# Reshaping a minibinder against a Nisaea methyltransferase

The binder covers a patch of the class I SAM-dependent methyltransferase from Nisaea where an exposed strand runs beside helices and loops. This surface mixes hydrophobic side chains, charged groups and accessible backbone.

Target sequence: MHSYSRSNPSPRYLELLALYKTMHAEGFVRDTGNGEVRVAAAEAYPGQQILNHLPRVRELVQKHEAETVLDYGCGKGLQYRSVQLRDKNGKTGSVQDYWGVSEIRLYDPGVPDFSELPAMQSDGVICTDVLEHIPESDLLWVVEELYSQARKFVYAAVACYPAQALLPTGENAHETVRPPSWWRELFSVVGRYHPQVAVFVDCETK

Starting minibinder, 71 residues long: MIKIETKKELIDFALKNADEFMKNPEGDKKVVKFEIDGKKYKLELIYIPSGKNDLITIMIFSDDGELLKIL

Predicted complex (target, then binder):
Amino acid sequence: MHSYSRSNPSPRYLELLALYKTMHAEGFVRDTGNGEVRVAAAEAYPGQQILNHLPRVRELVQKHEAETVLDYGCGKGLQYRSVQLRDKNGKTGSVQDYWGVSEIRLYDPGVPDFSELPAMQSDGVICTDVLEHIPESDLLWVVEELYSQARKFVYAAVACYPAQALLPTGENAHETVRPPSWWRELFSVVGRYHPQVAVFVDCETK
Amino acid sequence: MIKIETKKELIDFALKNADEFMKNPEGDKKVVKFEIDGKKYKLELIYIPSGKNDLITIMIFSDDGELLKIL
């Protein structure tokens, strides 16, 4: 059996990456349950889903005294560039200000501006709504990469249900749909080799 | 259906809903549908606890899910 890695990803991983790049550049179709809806390229994966996880990441940043965070699979990055967090007086701030970190690093292999993985570790690594898009054959090396990029913690959020988004082929965009126990075991197995890194896996069910 | 005709009405509507949601948050997200000239839109509010100074995001989407504006 051939073992896949960052330098030797599976053929399916490469196929899905190419399809994901197409979705970013050209848009995609959502199956809403009431019909299919076209999502334009500019609106494809803007990054706003991280907004559902901001307080949990802040807790981890504070607990571990993190100064840097890597967003692994950040999409187009609008969550950091455009989102305004407004207080009761109308004063606005950024996600970076809310987390209290000195740097947010961005990686997404499907987005040209963010296509290179940082060379240095970050204090925390966050990975939300990414892993369900990865083939099972590649998940071990991808999860290993999350741990290897982190000095102090990994936060993952994984959808354990099919996507509304469709690949250009018409296939469901969620390649790996598995129950929460499966994902937690995967992280546990890899995490045994990284005892210095705290891990928090949020498994979302519908 | 809530109908909005002007930019001022839209801004006032969004800010009023944000203020109300922040006073009595129920969950982390609130979605309010409205119309402009017969077209459907969604106001999405995300409540972000911060201790002393809780925060909110205010976003407007088309009914089809296109992000149109951040306030």
């Amino acid at each position: 059996m051939h073992s896949y890695s960052r330098s030797n990803p599976s053929p399916r991983y490469l196929e899905l990456l190419a399809l994901y790049k197409t979705m970013h550049a050209e848009g995609f179709v959502r199956d809403t349950g009431n019909g299919e809806v076209r999502v334009a390229a500019a609106e494809a994966y803007p990054g706003q889903q991280i907004l559902n996880h901001l307080p949990r990441v802040r807790e981890l940043v504070q607990k571990h005294e993190a100064e840097t965070v890597l967003d692994y699979g950040c999409g187009k990055g609008l969550q950091y560039r455009s989102v305004q967090l407004r207080d009761k007086n109308g004063k606005t701030g950024s996600v970076q200000d809310y987390w209290g970190v000195s740097e947010i690093r961005l990686y997404d292999p499907g987005v040209p501006d963010f296509s290179e993985l940082p060379a240095m570790q970050s204090d925390g690594v966050i990975c939300t709504d990414v892993l369900e898009h990865i083939p099972e054959s590649d998940l071990l090396w991808v999860v290993e990469e999350l741990y290897s990029q982190a000095r102090k913690f990994v936060y993952a959020a994984v959808a354990c249900y099919p996507a509304q988004a469709l690949l250009p082929t018409g296939e469901n965009a969620h390649e790996t749909v598995r129950p929460p126990s499966w994902w937690r075991e995967l992280f546990s197995v890899v995490g045994r080799y990284h005892p210095q890194v705290a891990v928090f896996v949020d498994c979302e069910t519908k | 259906m809530i109908k909005i005709e002007t930019k001022k009405e839209l801004i006032d509507f969004a800010l009023k809903n944000a203020d109300e949601f922040m006073k009595n948050p129920e969950g982390d997200k609130k979605v309010v549908k409205f119309e402009i000239d017969g077209k459907k839109y969604k106001l999405e509010l995300i409540y972000i606890p911060s201790g002393k100074n809780d925060l909110i995001t205010i976003m407007i989407f088309s009914d089809d899910g296109e992000l149109l504006k951040i306030l």

All structures and changes in binding described here come from computational prediction, with nothing measured in a laboratory. Each variant is compared with the parent sequence, meaning the best design up to that point.

## 1. D63E

Problem: What does lengthening an acidic binder loop residue with D63E do?

Solution: The calculation is indifferent. Neither Asp63 nor Glu63 keeps a lasting contact with the target, so the extra methylene apparently has nothing to reach. The parent sequence stays.

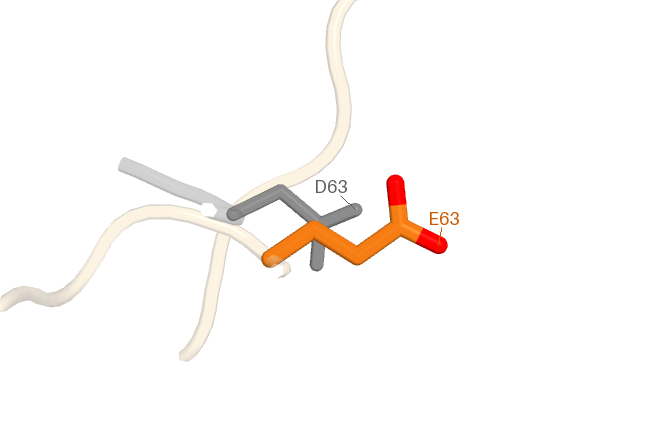
D63E, with the old side chain gray and the new one orange; target residues, blue in these close-ups, are too distant to appear. Each close-up shows one of several predicted models, with close polar atoms joined by dashes; the text counts only contacts that most of the models share.

## 2. L15M

Problem: How does L15M, in the binder's first helix, fare?

Solution: It ranks about level with the parent sequence and is not kept. Branched leucine and flexible methionine both merely graze target Arg86, leaving this contact much as it was.

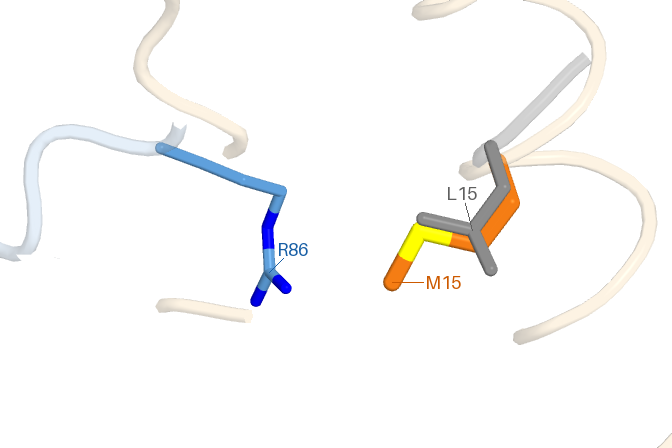
L15M beside target Arg86.

## 3. D54K and I58V

Problem: What happens when D54K reverses a binder loop charge and I58V shortens a side chain in the third strand?

Solution: The pair is disfavored by the calculation and dropped. Before and after, binder position 54 only brushes target Arg86, Asp87 and Lys88, while position 58 brushes Arg86. Binder Leu55, however, loses its packing against Arg86. A new positive charge near basic residues, or reduced bulk in the strand, may be responsible, but the two effects cannot be separated.

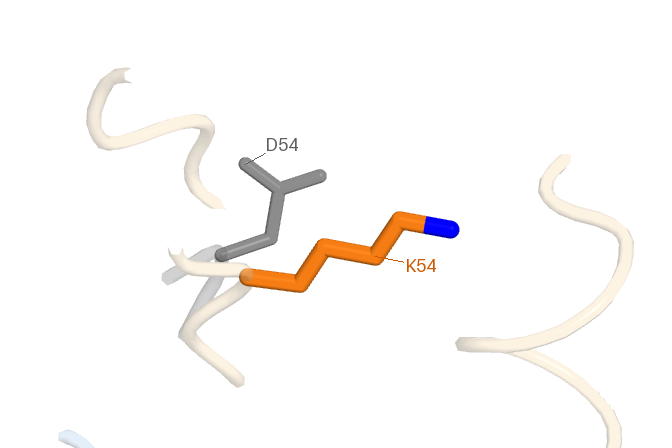
D54K, with no target residue near enough to be drawn.

## 4. D64Q

Problem: Does it matter if D64Q replaces a binder loop acid with a neutral amide?

Solution: The calculation shows no real preference, so Asp64 remains. Gln64 still rests against target Val37 but lacks the backbone hydrogen bond to target Arg30, suggesting that this bond contributes little.

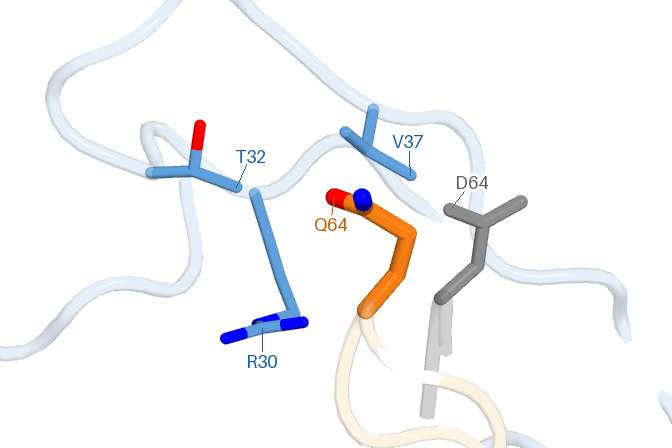
D64Q with target Arg30, Thr32 and Val37.

## 5. L55P

Problem: What follows from L55P, which places proline in the binder's third strand?

Solution: This variant is strongly disfavored by the calculation and discarded. Binder Leu55 nestles against target Leu85, Arg86, Asp87 and Tyr98, whereas the proline variant has no reliably predicted placement. Proline lacks both leucine's reach and a backbone NH, so it may remove packing and distort the strand as well.

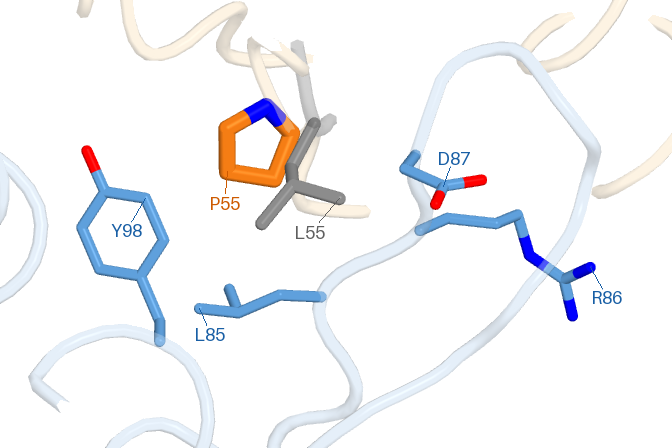
L55P with target Leu85, Arg86, Asp87 and Tyr98.

## 6. L55S

Problem: What about L55S, putting small, polar serine at the same binder position?

Solution: It too is heavily disfavored, and Leu55 stays. Again the binder cannot be placed with confidence. Serine is compatible with strands, so the likeliest explanation common to both variants is the loss of hydrophobic bulk against target Leu85 and Tyr98.

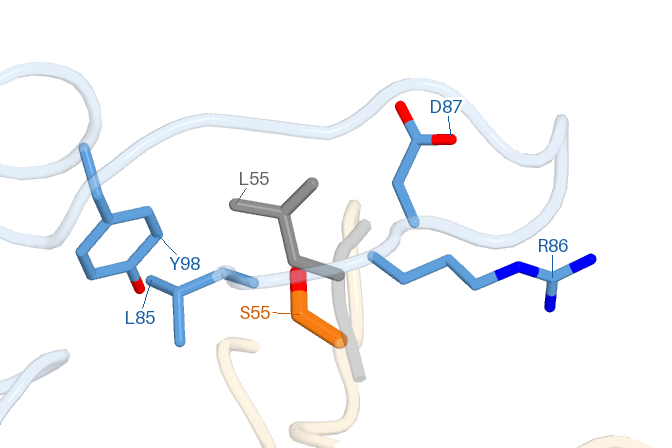
L55S with target Leu85, Arg86, Asp87 and Tyr98.

## 7. S50G and I56M

Problem: How does the binder respond to S50G in a loop together with I56M in the third strand?

Solution: The calculation disfavors the pair by a wide margin, and neither change is kept. In the parent sequence, Ser50 hydrogen-bonds to target Arg58, while Ile56 lies against target Arg86 and pairs with its backbone. The variant yields no dependable complex. Glycine removes a hydroxyl and loosens the loop, and methionine gives up the beta branching that suits strands. Either could account for the result.

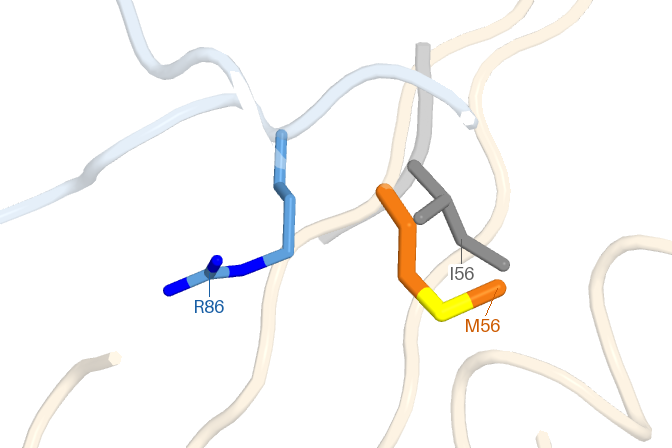
I56M beside target Arg86.

## 8. I70P

Problem: What is the effect of I70P, in the loop at the binder's C-terminus?

Solution: It is strongly favored by the calculation, and this variant becomes the parent sequence. Ile70 contacts target Ser82 and Val83; Pro70 contacts Ser82 and Gln84, and the binder shifts on the target. Binder Asp19 gains a salt bridge to target Arg86, while binder Ile48 and Ser50 settle against target Leu51 and Pro55, respectively.

In exchange, binder Ile46 leaves target Leu51, and target Tyr98 loses its contact with binder Ile48 and its hydrogen bond to the backbone of binder Pro49. Proline restricts the backbone and may encourage the new seating, so the benefit probably extends beyond its own contacts.

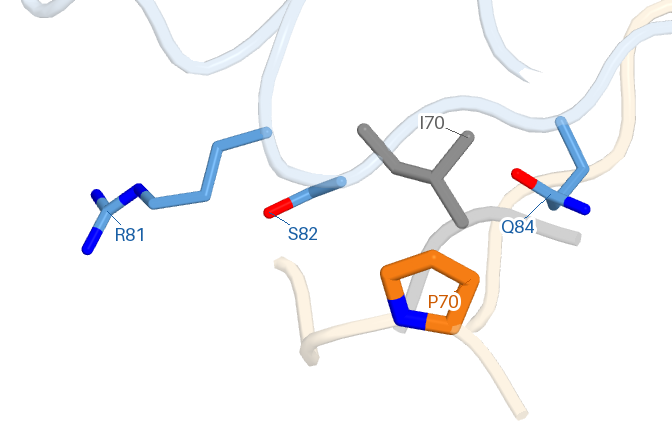
I70P near target Arg81, Ser82 and Gln84, with the old binder laid onto the new pose.

## 9. L55F

Problem: What does an aromatic ring do in the binder's third strand, through L55F?

Solution: The result is essentially a tie, and leucine is retained. In the current parent sequence, Leu55 contacts target Asp87 and Tyr98. Phe55 also reaches target Leu54, Pro55 and Leu85, but binder Asn53 loses its hydrogen bond and packing with Asp87. The added hydrophobic contact may be offset by that loss.

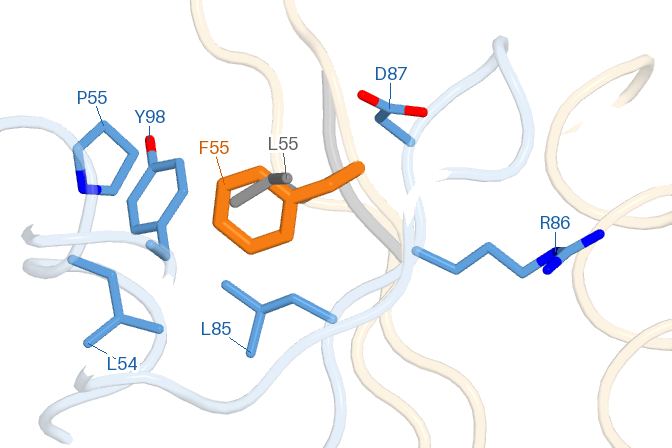
L55F among target Leu54, Pro55, Leu85, Arg86, Asp87 and Tyr98.

## 10. I36F

Problem: How does I36F, enlarging a side chain in the binder's first strand, compare?

Solution: It is neither favored nor disfavored, and is set aside. Neither residue engages the target consistently, which plausibly leaves the ring without a partner.

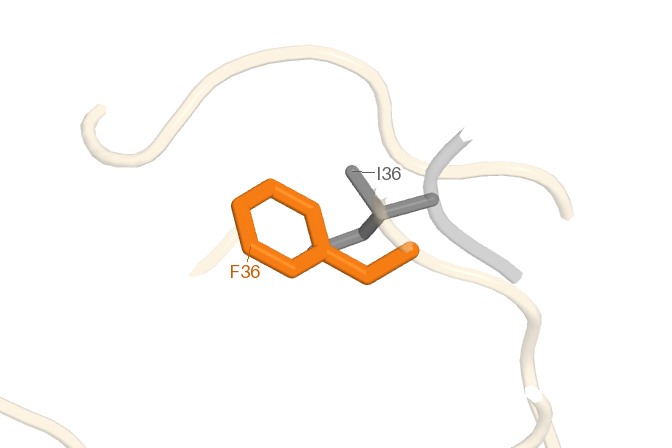
I36F, with no target residue close enough to show.

## 11. T57A and L67H

Problem: What comes of combining T57A in the binder's third strand with L67H in the following loop?

Solution: The combination is favored by the calculation, and both changes join the parent sequence. Thr57 touches target Leu51, Val83 and Leu85, while the smaller Ala57 touches only Leu51. His67 keeps leucine's contacts with target Leu78 and Ser82.

Elsewhere, binder Leu71 gains packing against target Gln84 as binder Ile58 and Pro70 lose theirs, and Pro70 also leaves Ser82. Binder Asp63 approaches the like-charged target Glu43. Removing a hydroxyl from hydrophobic surroundings may help, but the contacts do not clearly explain the gain, and neither change can be credited alone.

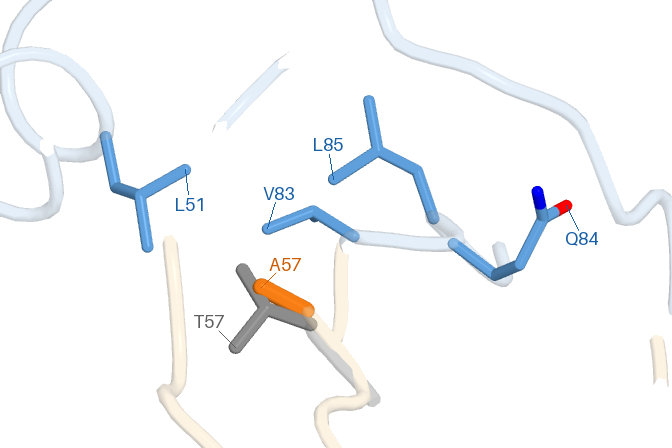
T57A with target Leu51, Val83, Gln84 and Leu85.

## 12. M22L and E44N

Problem: Where do M22L, in the binder's first helix, and E44N, in its second strand, leave the design?

Solution: The calculation leaves it about where it was, so neither is adopted. Leu22 lies against target Asp87 and Lys88 just as methionine does, and binder position 44 remains unengaged. Binder Ala18 picks up target Arg86, while binder Ile58 trades packing against Arg86 for Gln84, apparently an even exchange.

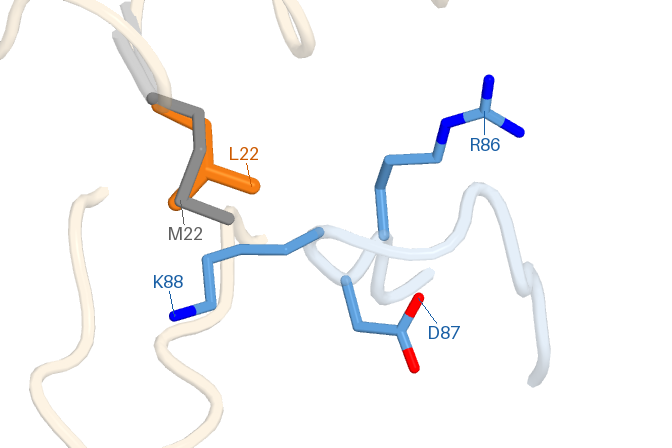
M22L with target Arg86, Asp87 and Lys88.

## 13. E44Y

Problem: What if E44Y puts tyrosine at that second-strand position instead?

Solution: The outcome is neutral, and Glu44 stays. Unlike glutamate, Tyr44 reaches target Tyr45. Target Gln48 also gains contacts with binder Asp28 and Ile46 and a hydrogen bond to the backbone of binder Tyr47. Binder Asp63 moves away from target Glu43, but binder Ala57 loses target Leu51. A broader interface need not mean stronger predicted binding.

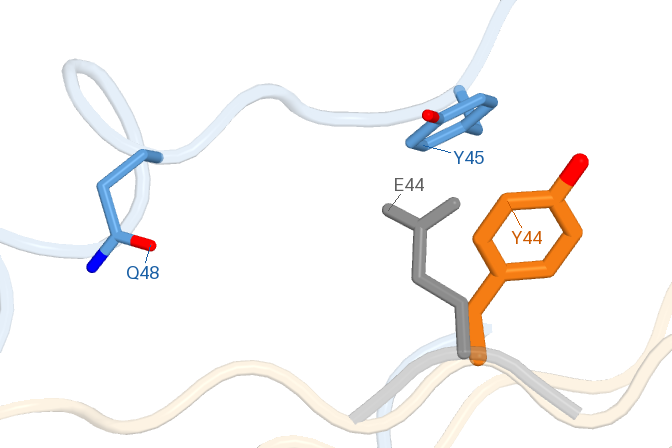
E44Y with target Tyr45 and Gln48.

## 14. M59R and H67I

Problem: How do M59R, adding charge to the binder's third strand, and H67I, making its loop more hydrophobic, fare together?

Solution: They rank alongside the parent sequence and are not carried forward. Arg59 keeps methionine's contact with target Val83, perhaps through its aliphatic stem, and adds Ser82. Ile67 holds target Ser82 but loses Leu78. Binder Asp28 and Tyr47 engage target Gln48 while binder Ala57 leaves target Leu51, so gains and losses may cancel.

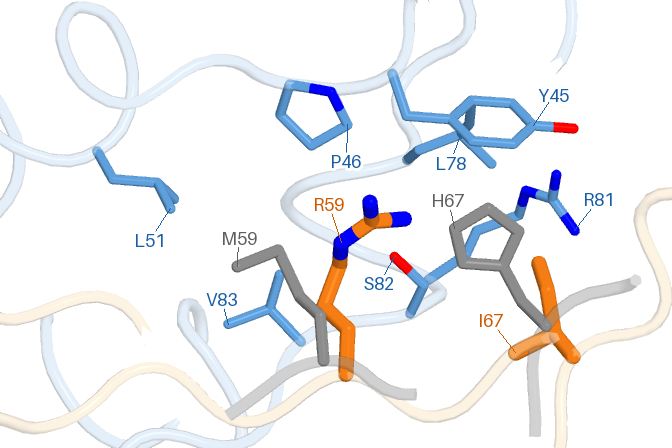
M59R and H67I with target residues including Leu51, Leu78, Ser82 and Val83.

## 15. L71I

Problem: Does moving the side-chain branch of the binder's C-terminal residue with L71I matter?

Solution: The calculation rates the two about equally, and Leu71 remains. Leucine sits against target Gln84, whereas isoleucine only skims Gln84 and Thr92. Binder Ile58 regains packing against Gln84, which may compensate.

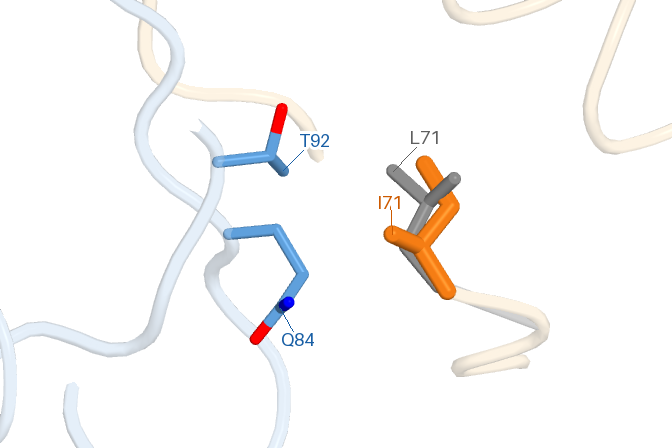
L71I with target Gln84 and Thr92.

## 16. D19F and L55W

Problem: What do two aromatic changes do, D19F in the binder's first helix and L55W in its third strand?

Solution: They are strongly disfavored by the calculation and rejected. In the parent sequence, Asp19 forms a salt bridge with target Arg86, and Leu55 fits against target Asp87 and Tyr98. The variant has no trustworthy predicted arrangement. Phenylalanine cannot form the salt bridge, and tryptophan may be too large for position 55, though either change alone could be the cause.

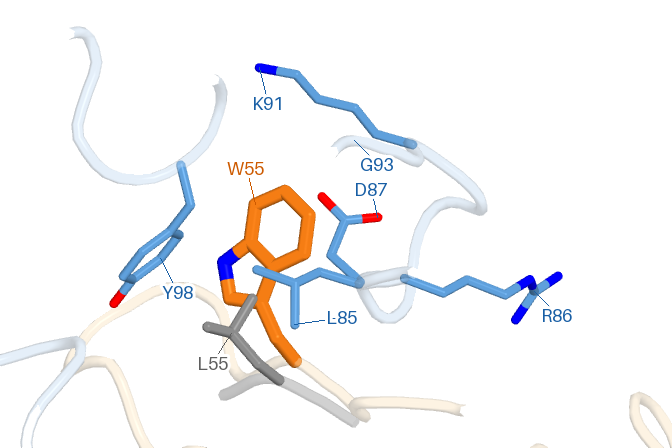
L55W with target residues including Leu85, Arg86, Asp87 and Tyr98.

## What this target wants from a binder

The best design overall carries T57A, L67H and I70P, and the calculation strongly favors it over the start, with a confidently predicted interface.

Final sequence: MIKIETKKELIDFALKNADEFMKNPEGDKKVVKFEIDGKKYKLELIYIPSGKNDLIAIMIFSDDGEHLKPL

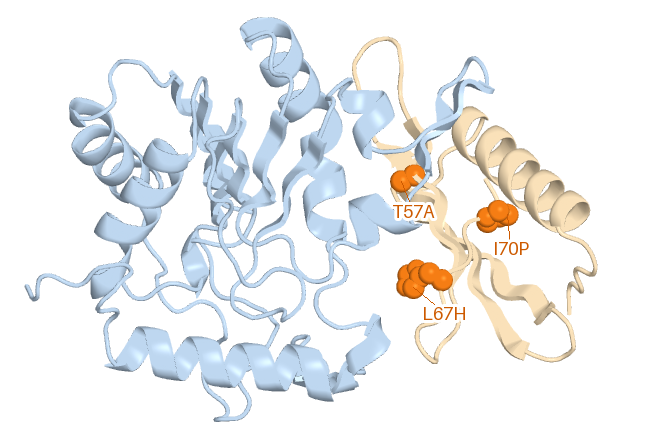
The final complex, with the target pale blue, the binder pale orange and the side chains changed by T57A, L67H and I70P as orange spheres.

The predictions favor a binder that pairs with the target's exposed strand: binder Ile56 and Ile58 form backbone hydrogen bonds with target Arg86 and Gln84. Around this pairing, binder Asp19 supplies an acid for Arg86, Asn53 hydrogen-bonds to target Asp87, and methionine or leucine at position 22 covers target Asp87 and Lys88.

They also favor a substantial hydrophobic side chain, leucine or phenylalanine, at binder position 55 against target Tyr98. Nearby, binder Ile46, Ile48 and Ala57 give target Leu51 nonpolar company. Proline at binder position 70 is the one change that brings a large predicted gain by itself, while Ala57 and His67 are supported only as a pair.

The changes to avoid are proline or serine at position 55 and the combinations S50G with I56M, D19F with L55W and, less severely, D54K with I58V. All of these alter the binder's third strand. Changes at the margins, including those that add contacts near target Tyr45 and Gln48, leave predicted binding about the same.